A binder for this site on a FadR family transcriptional regulator from Bacillaceae faces a mixed chemical problem. The surface is mostly helical, with nonpolar side chains lying among acidic ones, amides and a loop arginine. Covering the nonpolar parts is generally favorable, but any polar group buried along with them loses its water and needs a new partner. The binder here is a nanobody.

Target sequence: MDSPKPNSKVFIEIVNRIREMISHDGLQPGDKIPSERELSERLKAGRSSIREALRALELLGLIETRRGEGTFLKDFRNHHLVELLGTFILKDGQAKGDVLLTKEWLEKESLRTILDTGISMEAIQDSLAAREFRTVDSFLRELIHHSGNLLAGKIWYILSQYGAMVEKAVLMDDEKMEECVGLVNCLLEKQEDEMWEFYYKLKT

Starting nanobody: QVQLQESGGGLVQAGGSLRLSCAASGSVSSKNTMGWYRQAPGKQREFVAISTGRNILTAGSVKGRFTISRDNAKNTVYLQMNSLEPEDTAVYYCNVYKDEEDYWGQGTQVTVSA

Folding the sequences together gives this model.
Amino acid sequence: MDSPKPNSKVFIEIVNRIREMISHDGLQPGDKIPSERELSERLKAGRSSIREALRALELLGLIETRRGEGTFLKDFRNHHLVELLGTFILKDGQAKGDVLLTKEWLEKESLRTILDTGISMEAIQDSLAAREFRTVDSFLRELIHHSGNLLAGKIWYILSQYGAMVEKAVLMDDEKMEECVGLVNCLLEKQEDEMWEFYYKLKT
Amino acid sequence: QVQLQESGGGLVQAGGSLRLSCAASGSVSSKNTMGWYRQAPGKQREFVAISTGRNILTAGSVKGRFTISRDNAKNTVYLQMNSLEPEDTAVYYCNVYKDEEDYWGQGTQVTVSA
């Protein structure tokens, strides 16, 4: 039976209580969380223990402290922990390849879903024409979002964060813009074979 | 430096047609995206159609009625507008994307009367 260390057990308990408070209060990303003093009073824990828990949450990318404004809840998708773990996980060339291949699987299955369901492409067309996509991945992110599978989108985003640690982003130049327009047209016209040709040109 | 000159706007009755032209001066290649956008009073600018090197993207609201084409020898893009409706009333702008910059024309007024 492990004997809990006072600081580690108190820290974990405080983190759990903060998470429960966030859920109970219905807080969303961008919302302000209570101050150290308020948390100390609510959770009946020492201010130093609260401060250590908040520093750890900030390291993990779950909150952000803005000097003079307070502490705010961050979006899950911007976790510093994902980046830190990536430096240890992606040392192996096999793991790098597996990340990229899995990311590709999700992109391809999202495209098949779009073909099958025939979703509206107006928002994506508007964004392409407005040059709102700076990278090929930002375009693919939008396509995956419109495929409607929220979990696939979250997993893809994590994989894209790992991928960015091992390869530079592919920028949206005129050649890639050409392939994106071709891909969208194929999705609209349900021309699957030609769609794959445009997709693979985006990836190269 | 790219400069754009639109022409062909005007007043037309519903059901009629207009053809807009936009000539680009300066260093523009067949690979640069050219296109048409429009802005109705009180609304945000929206794309109408763009032509990349090999592909065309047309807004759903005008698909089947408007056709973009280009003459690369003249660095000119055209918008053939058929079956015009009062809702098509707007200022139409030509655009060229080159060297990570957007170049815009001054715009040409299209007014479609009932």
């Amino acid at each position: 039976m492990d004997s809990p260390k006072p600081n580690s057990k108190v820290f974990i308990e405080i983190v759990n209580r903060i998470r429960e408070m966030i859920s109970h209060d219905g807080l969303q990303p961008g919302d302000k969380i209570p101050s150290e003093r308020e948390l100390s009073e609510r959770l009946k824990a020492g201010r130093s223990s609260i401060r250590e828990a908040l520093r750890a949450l900030e390291l993990l990318g779950l909150i952000e402290t803005r000097r003079g404004e307070g502490t705010f809840l961050k979006d899950f998708r911007n976790h510093h922990l994902v980046e830190l773990l990536g430096t240890f996980i992606l040392k192996d060339g096999q793991a790098k390849g597996d990340v990229l291949l899995t990311k590709e699987w999700l992109e391809k299955e999202s495209l098949r879903t779009i073909l099958d369901t025939g979703i509206s492409m107006e928002a994506i067309q508007d964004s392409l024409a407005a040059r709102e996509f700076r990278t090929v991945d930002s375009f693919l992110r939008e396509l995956i979002h419109h495929s409607g599978n929220l979990l696939a989108g979250k997993i893809w985003y994590i994989l894209s964060q790992y991928g960015a640690m091992v390869e530079k982003a592919v920028l949206m130049d005129d050649e890639k813009m050409e392939e994106c327009v071709g891909l969208v047209n194929c999705l609209l016209e349900k021309q699957e074979d030609e769609m794959w040709e445009f997709y693979y040109k985006l990836k190269t | 430096q790219v400069q754009l000159q639109e022409s062909g706007g005007g007043l037309v009755q519903a059901g009629g047609s207009l053809r807009l032209s936009c000539a680009a001066s300066g260093s523009v290649s067949s690979k640069n995206t050219m296109g048409w956008y429009r802005q109705a009073p009180g609304k945000q600018r929206e794309f109408v159609a763009i032509s990349t090197g090999r592909n065309i993207l047309t807004a759903g609201s005008v698909k089947g009625r408007f056709t973009i084409s280009r003459d690369n020898a003249k660095n000119t893009v055209y918008l053939q507008m058929n079956s015009l409706e009062p809702e098509d009333t707007a200022v139409y702008y030509c655009n060229v994307y080159k060297d990570e910059e957007d170049y815009w024309g001054q715009g040409t007024q299209v007014t479609v009367s009932a």

All structures and outcomes here come from computed predictions, with nothing measured in an assay. Each chain is numbered sequentially rather than by an antibody scheme, and every residue numbered 125 or above is the target's.

At the start, the binder's CDR2 loop gathers around target E178, which forms hydrogen bonds with T52, G53, R54 and N55. Further along, the backbone of I56 bonds to target N185, and L57 rests against Q125. Framework residues Y37 and F47 cover target A129, while T33 in CDR1 and Y97 in CDR3 meet R131. This nanobody is the first working design, the best so far, from which a mutant is made and against which it is judged.

## Positions 50 and 53

The first mutant changes I to E at position 50 and G to S at position 53, and predicted affinity is much lower. In the working design, I50 grazes target A129 and M177, and the G53 backbone bonds to E178. The mutant cannot be placed reliably. A carboxylate beside nonpolar groups may be costly, as may losing glycine's flexibility.

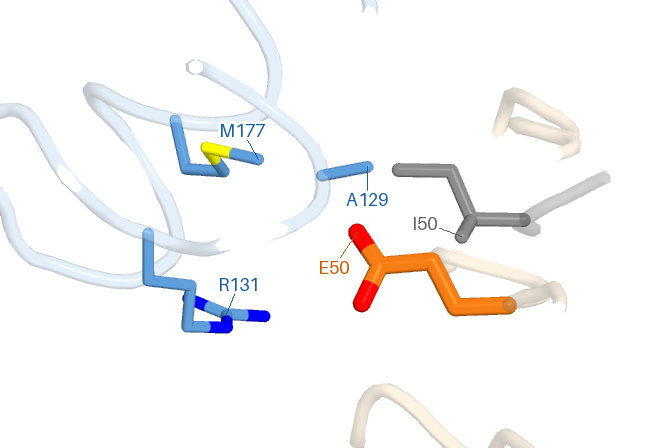
I to E at position 50, with the old side chain gray, the new one orange, and target A129, R131 and M177 blue. Only one of the repeated predictions is pictured each time, with dashes for its possible hydrogen bonds; the description keeps to bonds found in a majority of the models.

## Positions 56 and 58

Replacing I with L at position 56 and T with G at position 58 lowers predicted affinity. The backbone bond to target N185 and the faint contact with Q125 both persist. Elsewhere, binder F47 leaves Q125 and N32 gains a hydrogen bond to D174, an exchange that offers no clear explanation.

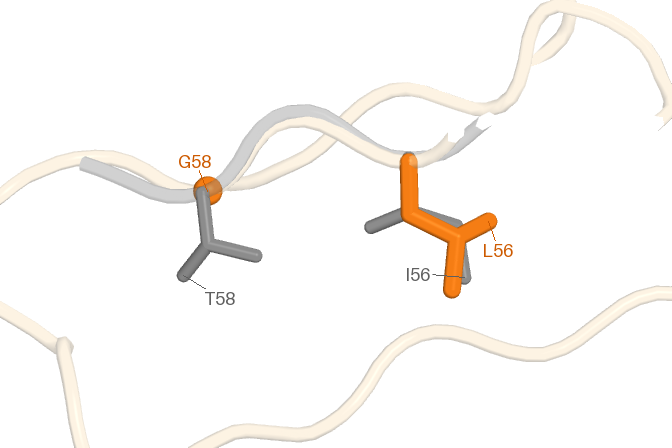
I to L at position 56 and T to G at position 58.

## Position 33

With T to Q at position 33, predicted affinity is higher. Glutamine keeps threonine's hydrogen bond to target R131 and adds one to the backbone of A129, probably because its longer side chain ends in an amide that can both donate and accept. Salt bridges also rearrange: binder R54 trades E178 for E175, and K63 pairs with E189. This mutant becomes the working design.

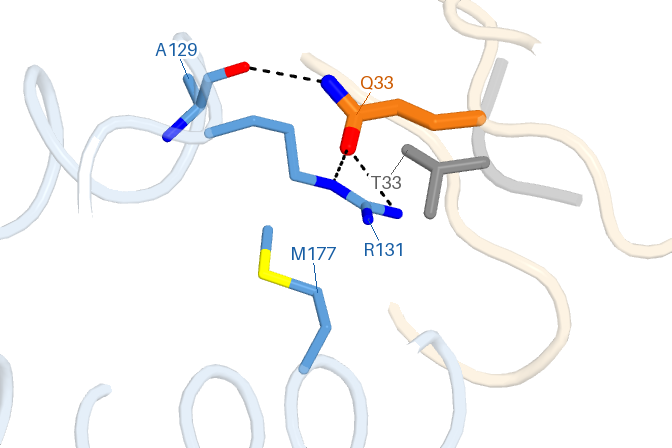
T to Q at position 33, with target A129, R131 and M177.

## Positions 32 and 33

N to D at position 32, together with Q to T at position 33, gives lower predicted affinity. Returning to threonine undoes the previous replacement and loses the bond to target A129. D32 may add repulsion, since it brings a negative charge near target D174, where N32 has no stable contact.

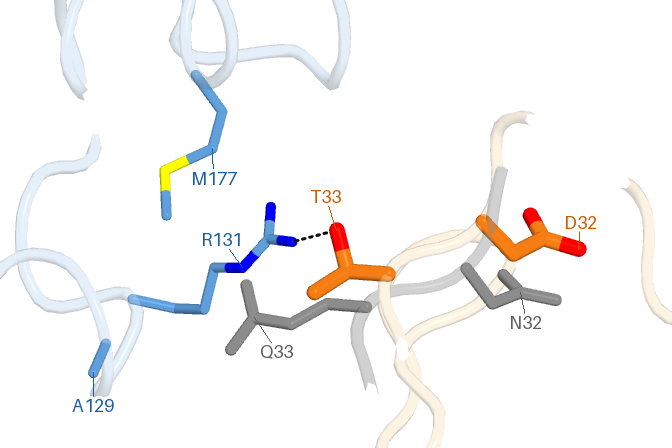
Q to T at position 33 and N to D at position 32, with target A129, R131 and M177.

## Position 57

The single replacement L to I at position 57 makes predicted affinity much lower. Both isomers lie against target Q125 and V181, so the contacts do not explain the drop. Isoleucine branches closer to the backbone, which may suit this stretch of CDR2 poorly.

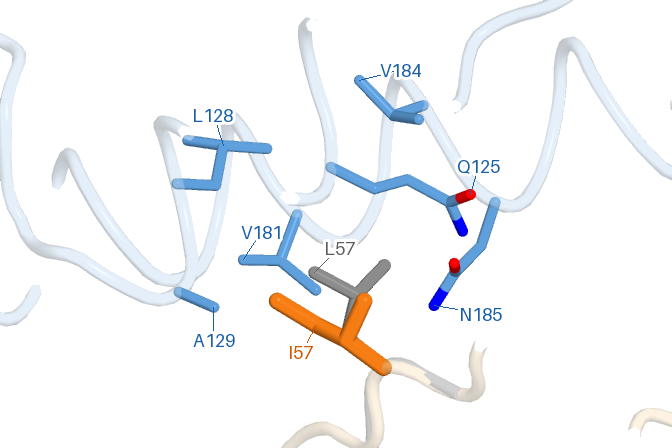
L to I at position 57, with target Q125, L128, A129 and V181.

## Positions 31, 57 and 97

This mutant combines K to E at position 31, L to I at position 57 and Y to Q at position 97, and its predicted affinity is far lower. Beforehand, K31 has no lasting partner, L57 meets target Q125 and V181, and Y97 leans on R131. No dependable model of the new complex emerges. I57 is already costly alone, so little can be inferred about its companions.

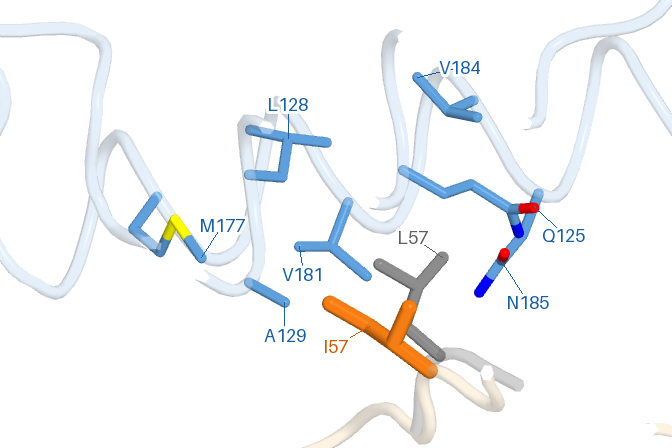
L to I at position 57, with target Q125, L128, M177 and V181.

## Position 97

Changing Y to D at position 97 lowers predicted affinity. Tyrosine lies against target R131, whereas aspartate hardly reaches it. An opposite charge looks attractive on paper, but the broad ring seems to offer this arginine more than a short carboxylate does.

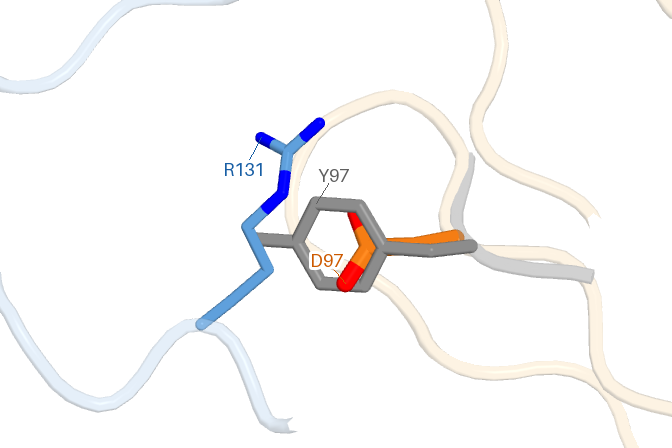
Y to D at position 97, with target R131.

## Positions 52 and 97

For T to I at position 52 with Y to H at position 97, predicted affinity is lower. Position 52 exchanges its hydrogen bond to target E178 for close contact with D174, M177, E178 and V181, and neighboring G53 and R54 lose contacts with the target's glutamates. Histidine still meets R131, with a smaller ring. Either replacement could be responsible.

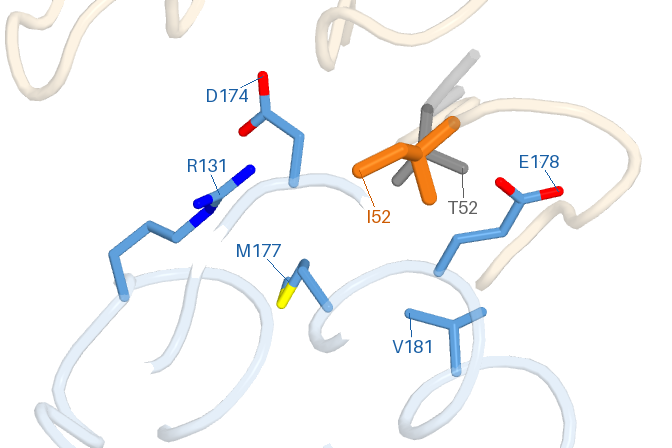
T to I at position 52, with target D174, M177, E178 and V181.

## Histidine at position 58

T to H at position 58 leaves predicted affinity lower. In the working design, position 58 bonds to target Q125 through its backbone, and histidine does the same. The contacts leave this loss unexplained.

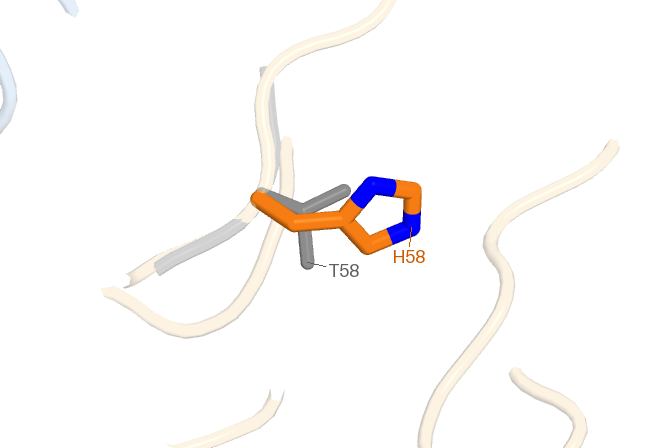
T to H at position 58.

## Positions 54, 57 and 97

With R to Y at position 54, L to F at position 57 and Y to W at position 97, predicted affinity is much lower. Tyrosine cannot reproduce R54's salt bridges to target E175 and E179, and the other rings add bulk where L57 meets Q125 and V181 and where Y97 meets R131. Crowding is plausible, but the mutant's placement is too uncertain to tell.

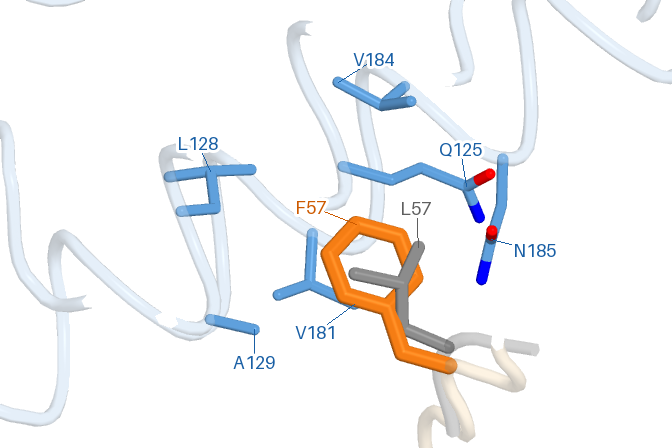
L to F at position 57, with target Q125, L128, V181 and N185.

## Position 55

Replacing N with F at position 55 sharply lowers predicted affinity. Asparagine hydrogen-bonds to both the backbone and side chain of target E178, while phenylalanine settles against G182, N185 and F198. The binder shifts, breaking the bonds from Q33 to A129 and from T52 to E178. The rigid ring apparently finds room only by disturbing the rest of the interface.

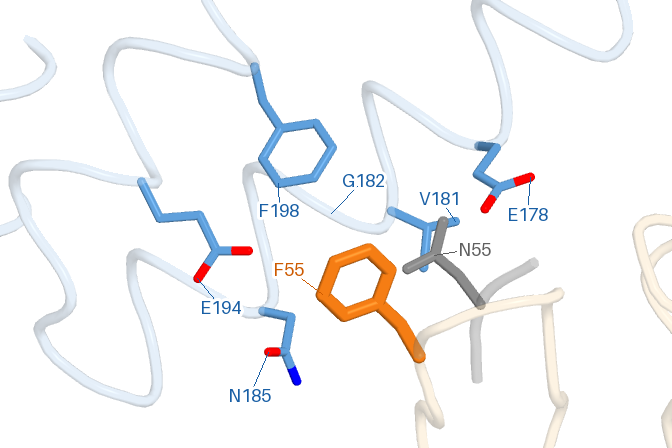
N to F at position 55, with target E178, G182, N185 and F198.

## Positions 53, 54 and 97

Next come G to E at position 53, R to I at position 54 and Y to D at position 97, and predicted affinity is far lower. The new contacts cannot be read with confidence. However, the mutant adds an acid where G53 bonds to target E178 and removes the arginine paired with E175 and E179, so repulsion is a reasonable guess. D97 is also unfavorable by itself.

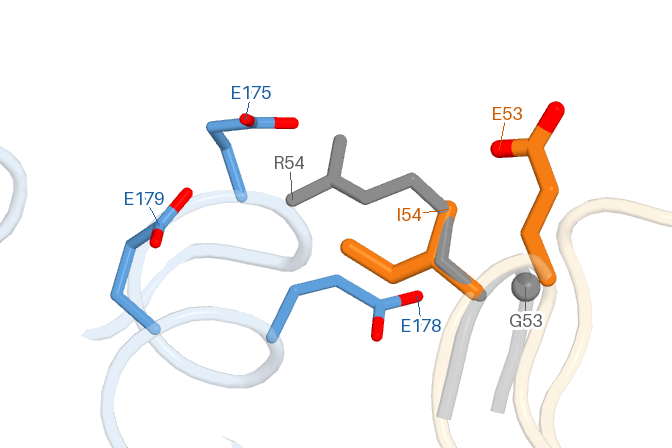
G to E at position 53 and R to I at position 54, laid onto the working design's pose beside target E175, E178 and E179.

## Positions 55 and 56

N to Q at position 55, paired with I to T at position 56, yields higher predicted affinity. Q55 gives up asparagine's hydrogen bonds to target E178 and lies along E178, V181, G182 and F198, while T56 keeps the backbone bond to N185. Binder T52 and G53 also lose their bonds to E178, and N32 gains one to D174.

A flexible glutamine may fit where the ring does not, and a snug fit can outweigh hydrogen bonds for which water competes. The share owed to T56 is unknown. Both replacements enter the working design.

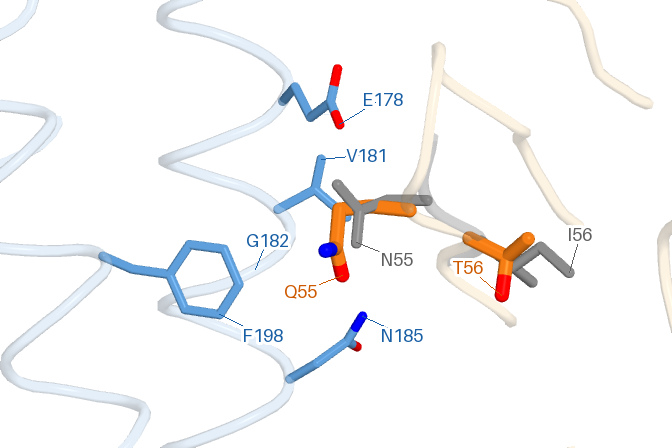
N to Q at position 55 and I to T at position 56, with target E178, V181, G182, N185 and F198.

## Positions 50 and 58

After I to T at position 50 and T to K at position 58, predicted affinity is much lower. I50 now sits against target A129, which the smaller, polar threonine only brushes. K58 preserves the backbone bond to Q125, and hydrogen bonds from CDR2 to E178 return without rescuing the mutant. Lost nonpolar contact is a plausible cause, though lysine may contribute.

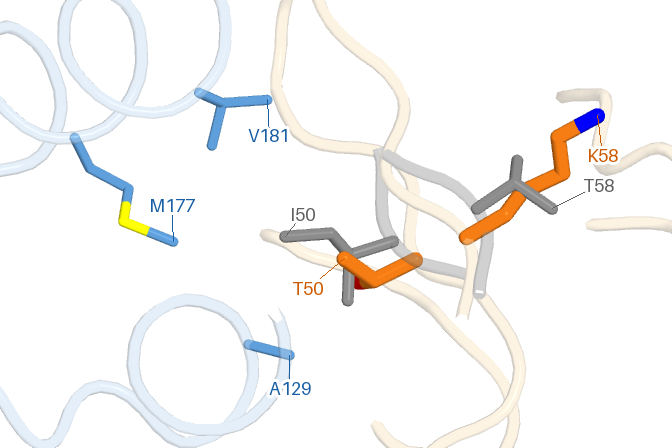
I to T at position 50 and T to K at position 58, with target A129, M177 and V181.

## Positions 54, 57 and 97 revisited

Combining R to Y at position 54, L to T at position 57 and Y to F at position 97 lowers predicted affinity. Y54 stays against target E178 but loses the salt bridge that R54 makes there in the working design. T57 swaps leucine's packing against Q125 for hydrogen bonds to Q125 and N185 and contact with V181, and F97 still meets R131. The new bonds may not repay the lost charge and nonpolar bulk, but the effects cannot be separated.

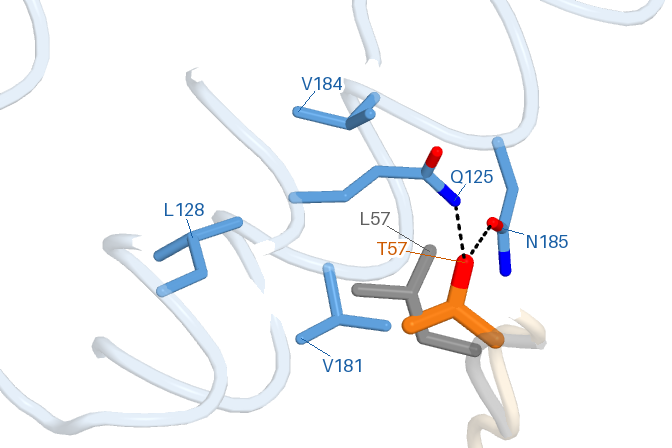
L to T at position 57, with target Q125, V181 and N185.

## Positions 28, 52 and 57

This mutant carries V to I at position 28, T to I at position 52 and L to M at position 57, and predicted affinity is higher. Position 28 makes no consistent contact before or after. I52 extends threonine's contact with target E178 to D174 and M177. M57 reaches beyond Q125 to L128, A129 and V181, and binder Q55 gains a hydrogen bond to N185.

Unbranched methionine plausibly molds itself to this nonpolar patch. Still, no replacement is isolated, and I52 also appears in the earlier unfavorable pairing with H97. All three are carried forward.

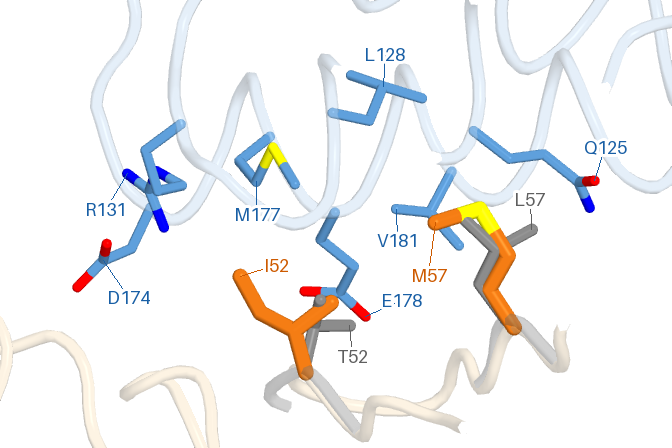
L to M at position 57 and T to I at position 52, with target Q125, L128, D174, M177, E178 and V181.

## Positions 53 and 54

G to F at position 53 and R to Y at position 54 together give lower predicted affinity. Glycine only skims target E178, whereas F53 covers D174, E175 and E178. Y54 retains the backbone bond to E178, but binder N32 loses D174 and Q55 loses F198. Shielding carboxylates from water with a nonpolar ring may cost more than the added contact returns.

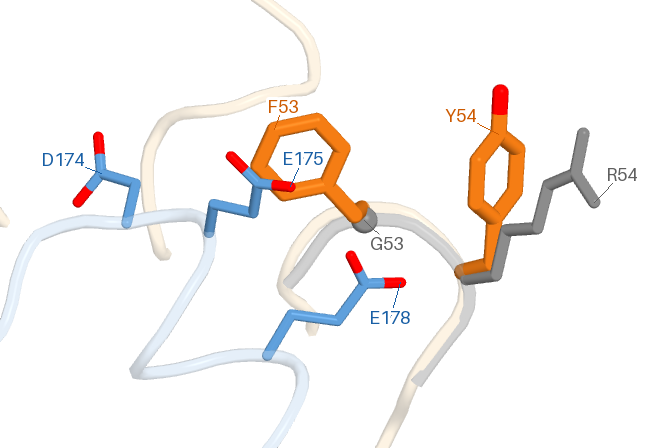
G to F at position 53 and R to Y at position 54, with target D174, E175 and E178.

## Serine at position 58

With T to S at position 58, predicted affinity is essentially unchanged. Both residues make only glancing contact with target Q125, and although binder M57 slips off A129, threonine's methyl group appears dispensable. The working design keeps T58.

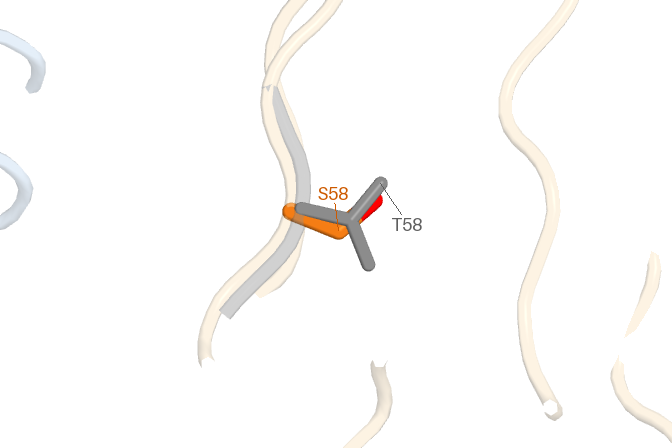
T to S at position 58.

## The resulting design

The best design overall is the mutant that introduces I28, I52 and M57 on top of Q33, Q55 and T56. Its predicted affinity is much higher than that of the starting nanobody, and its interface is modelled with confidence.

Final sequence: QVQLQESGGGLVQAGGSLRLSCAASGSISSKNQMGWYRQAPGKQREFVAISIGRQTMTAGSVKGRFTISRDNAKNTVYLQMNSLEPEDTAVYYCNVYKDEEDYWGQGTQVTVSA

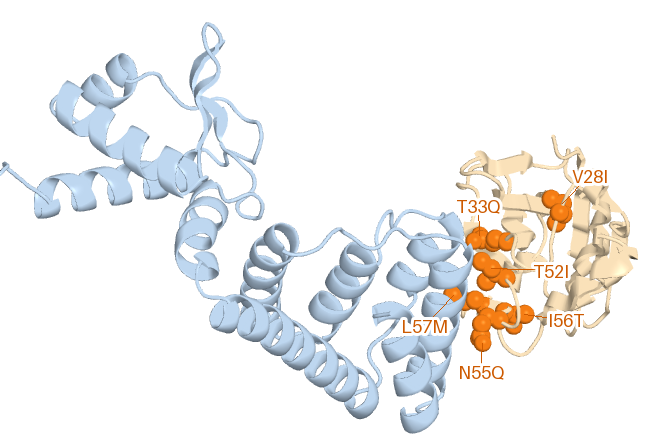
The whole final complex, with the target pale blue, the binder pale orange and side chains that differ from the start as orange spheres.

## What this target wants

Around target A129 and R131, the predictions favor a long hydrogen-bonding side chain at binder position 33, where glutamine is the only gain traced to a single replacement. Y37, F47 and nonpolar I50 complete the cover of A129, and tyrosine at position 97 is preferred to aspartate against R131.

Along the helices, they favor a closely fitted CDR2: I52 against target D174, M177 and E178, flexible Q55 reaching F198 and bonding to N185, and M57 spanning Q125, L128, A129 and V181. These choices are supported only in combination. Binder N32 bonds to D174, the backbones of R54 and T56 hold E178 and N185, and a small hydroxyl side chain suits position 58.

The predictions argue directly against isoleucine at position 57, phenylalanine at 55, histidine at 58 and aspartate at 97. More tentatively, they discourage polar residues at 50, replacing G53 or R54, and adding acids near the target's acidic stretch from D174 to E179.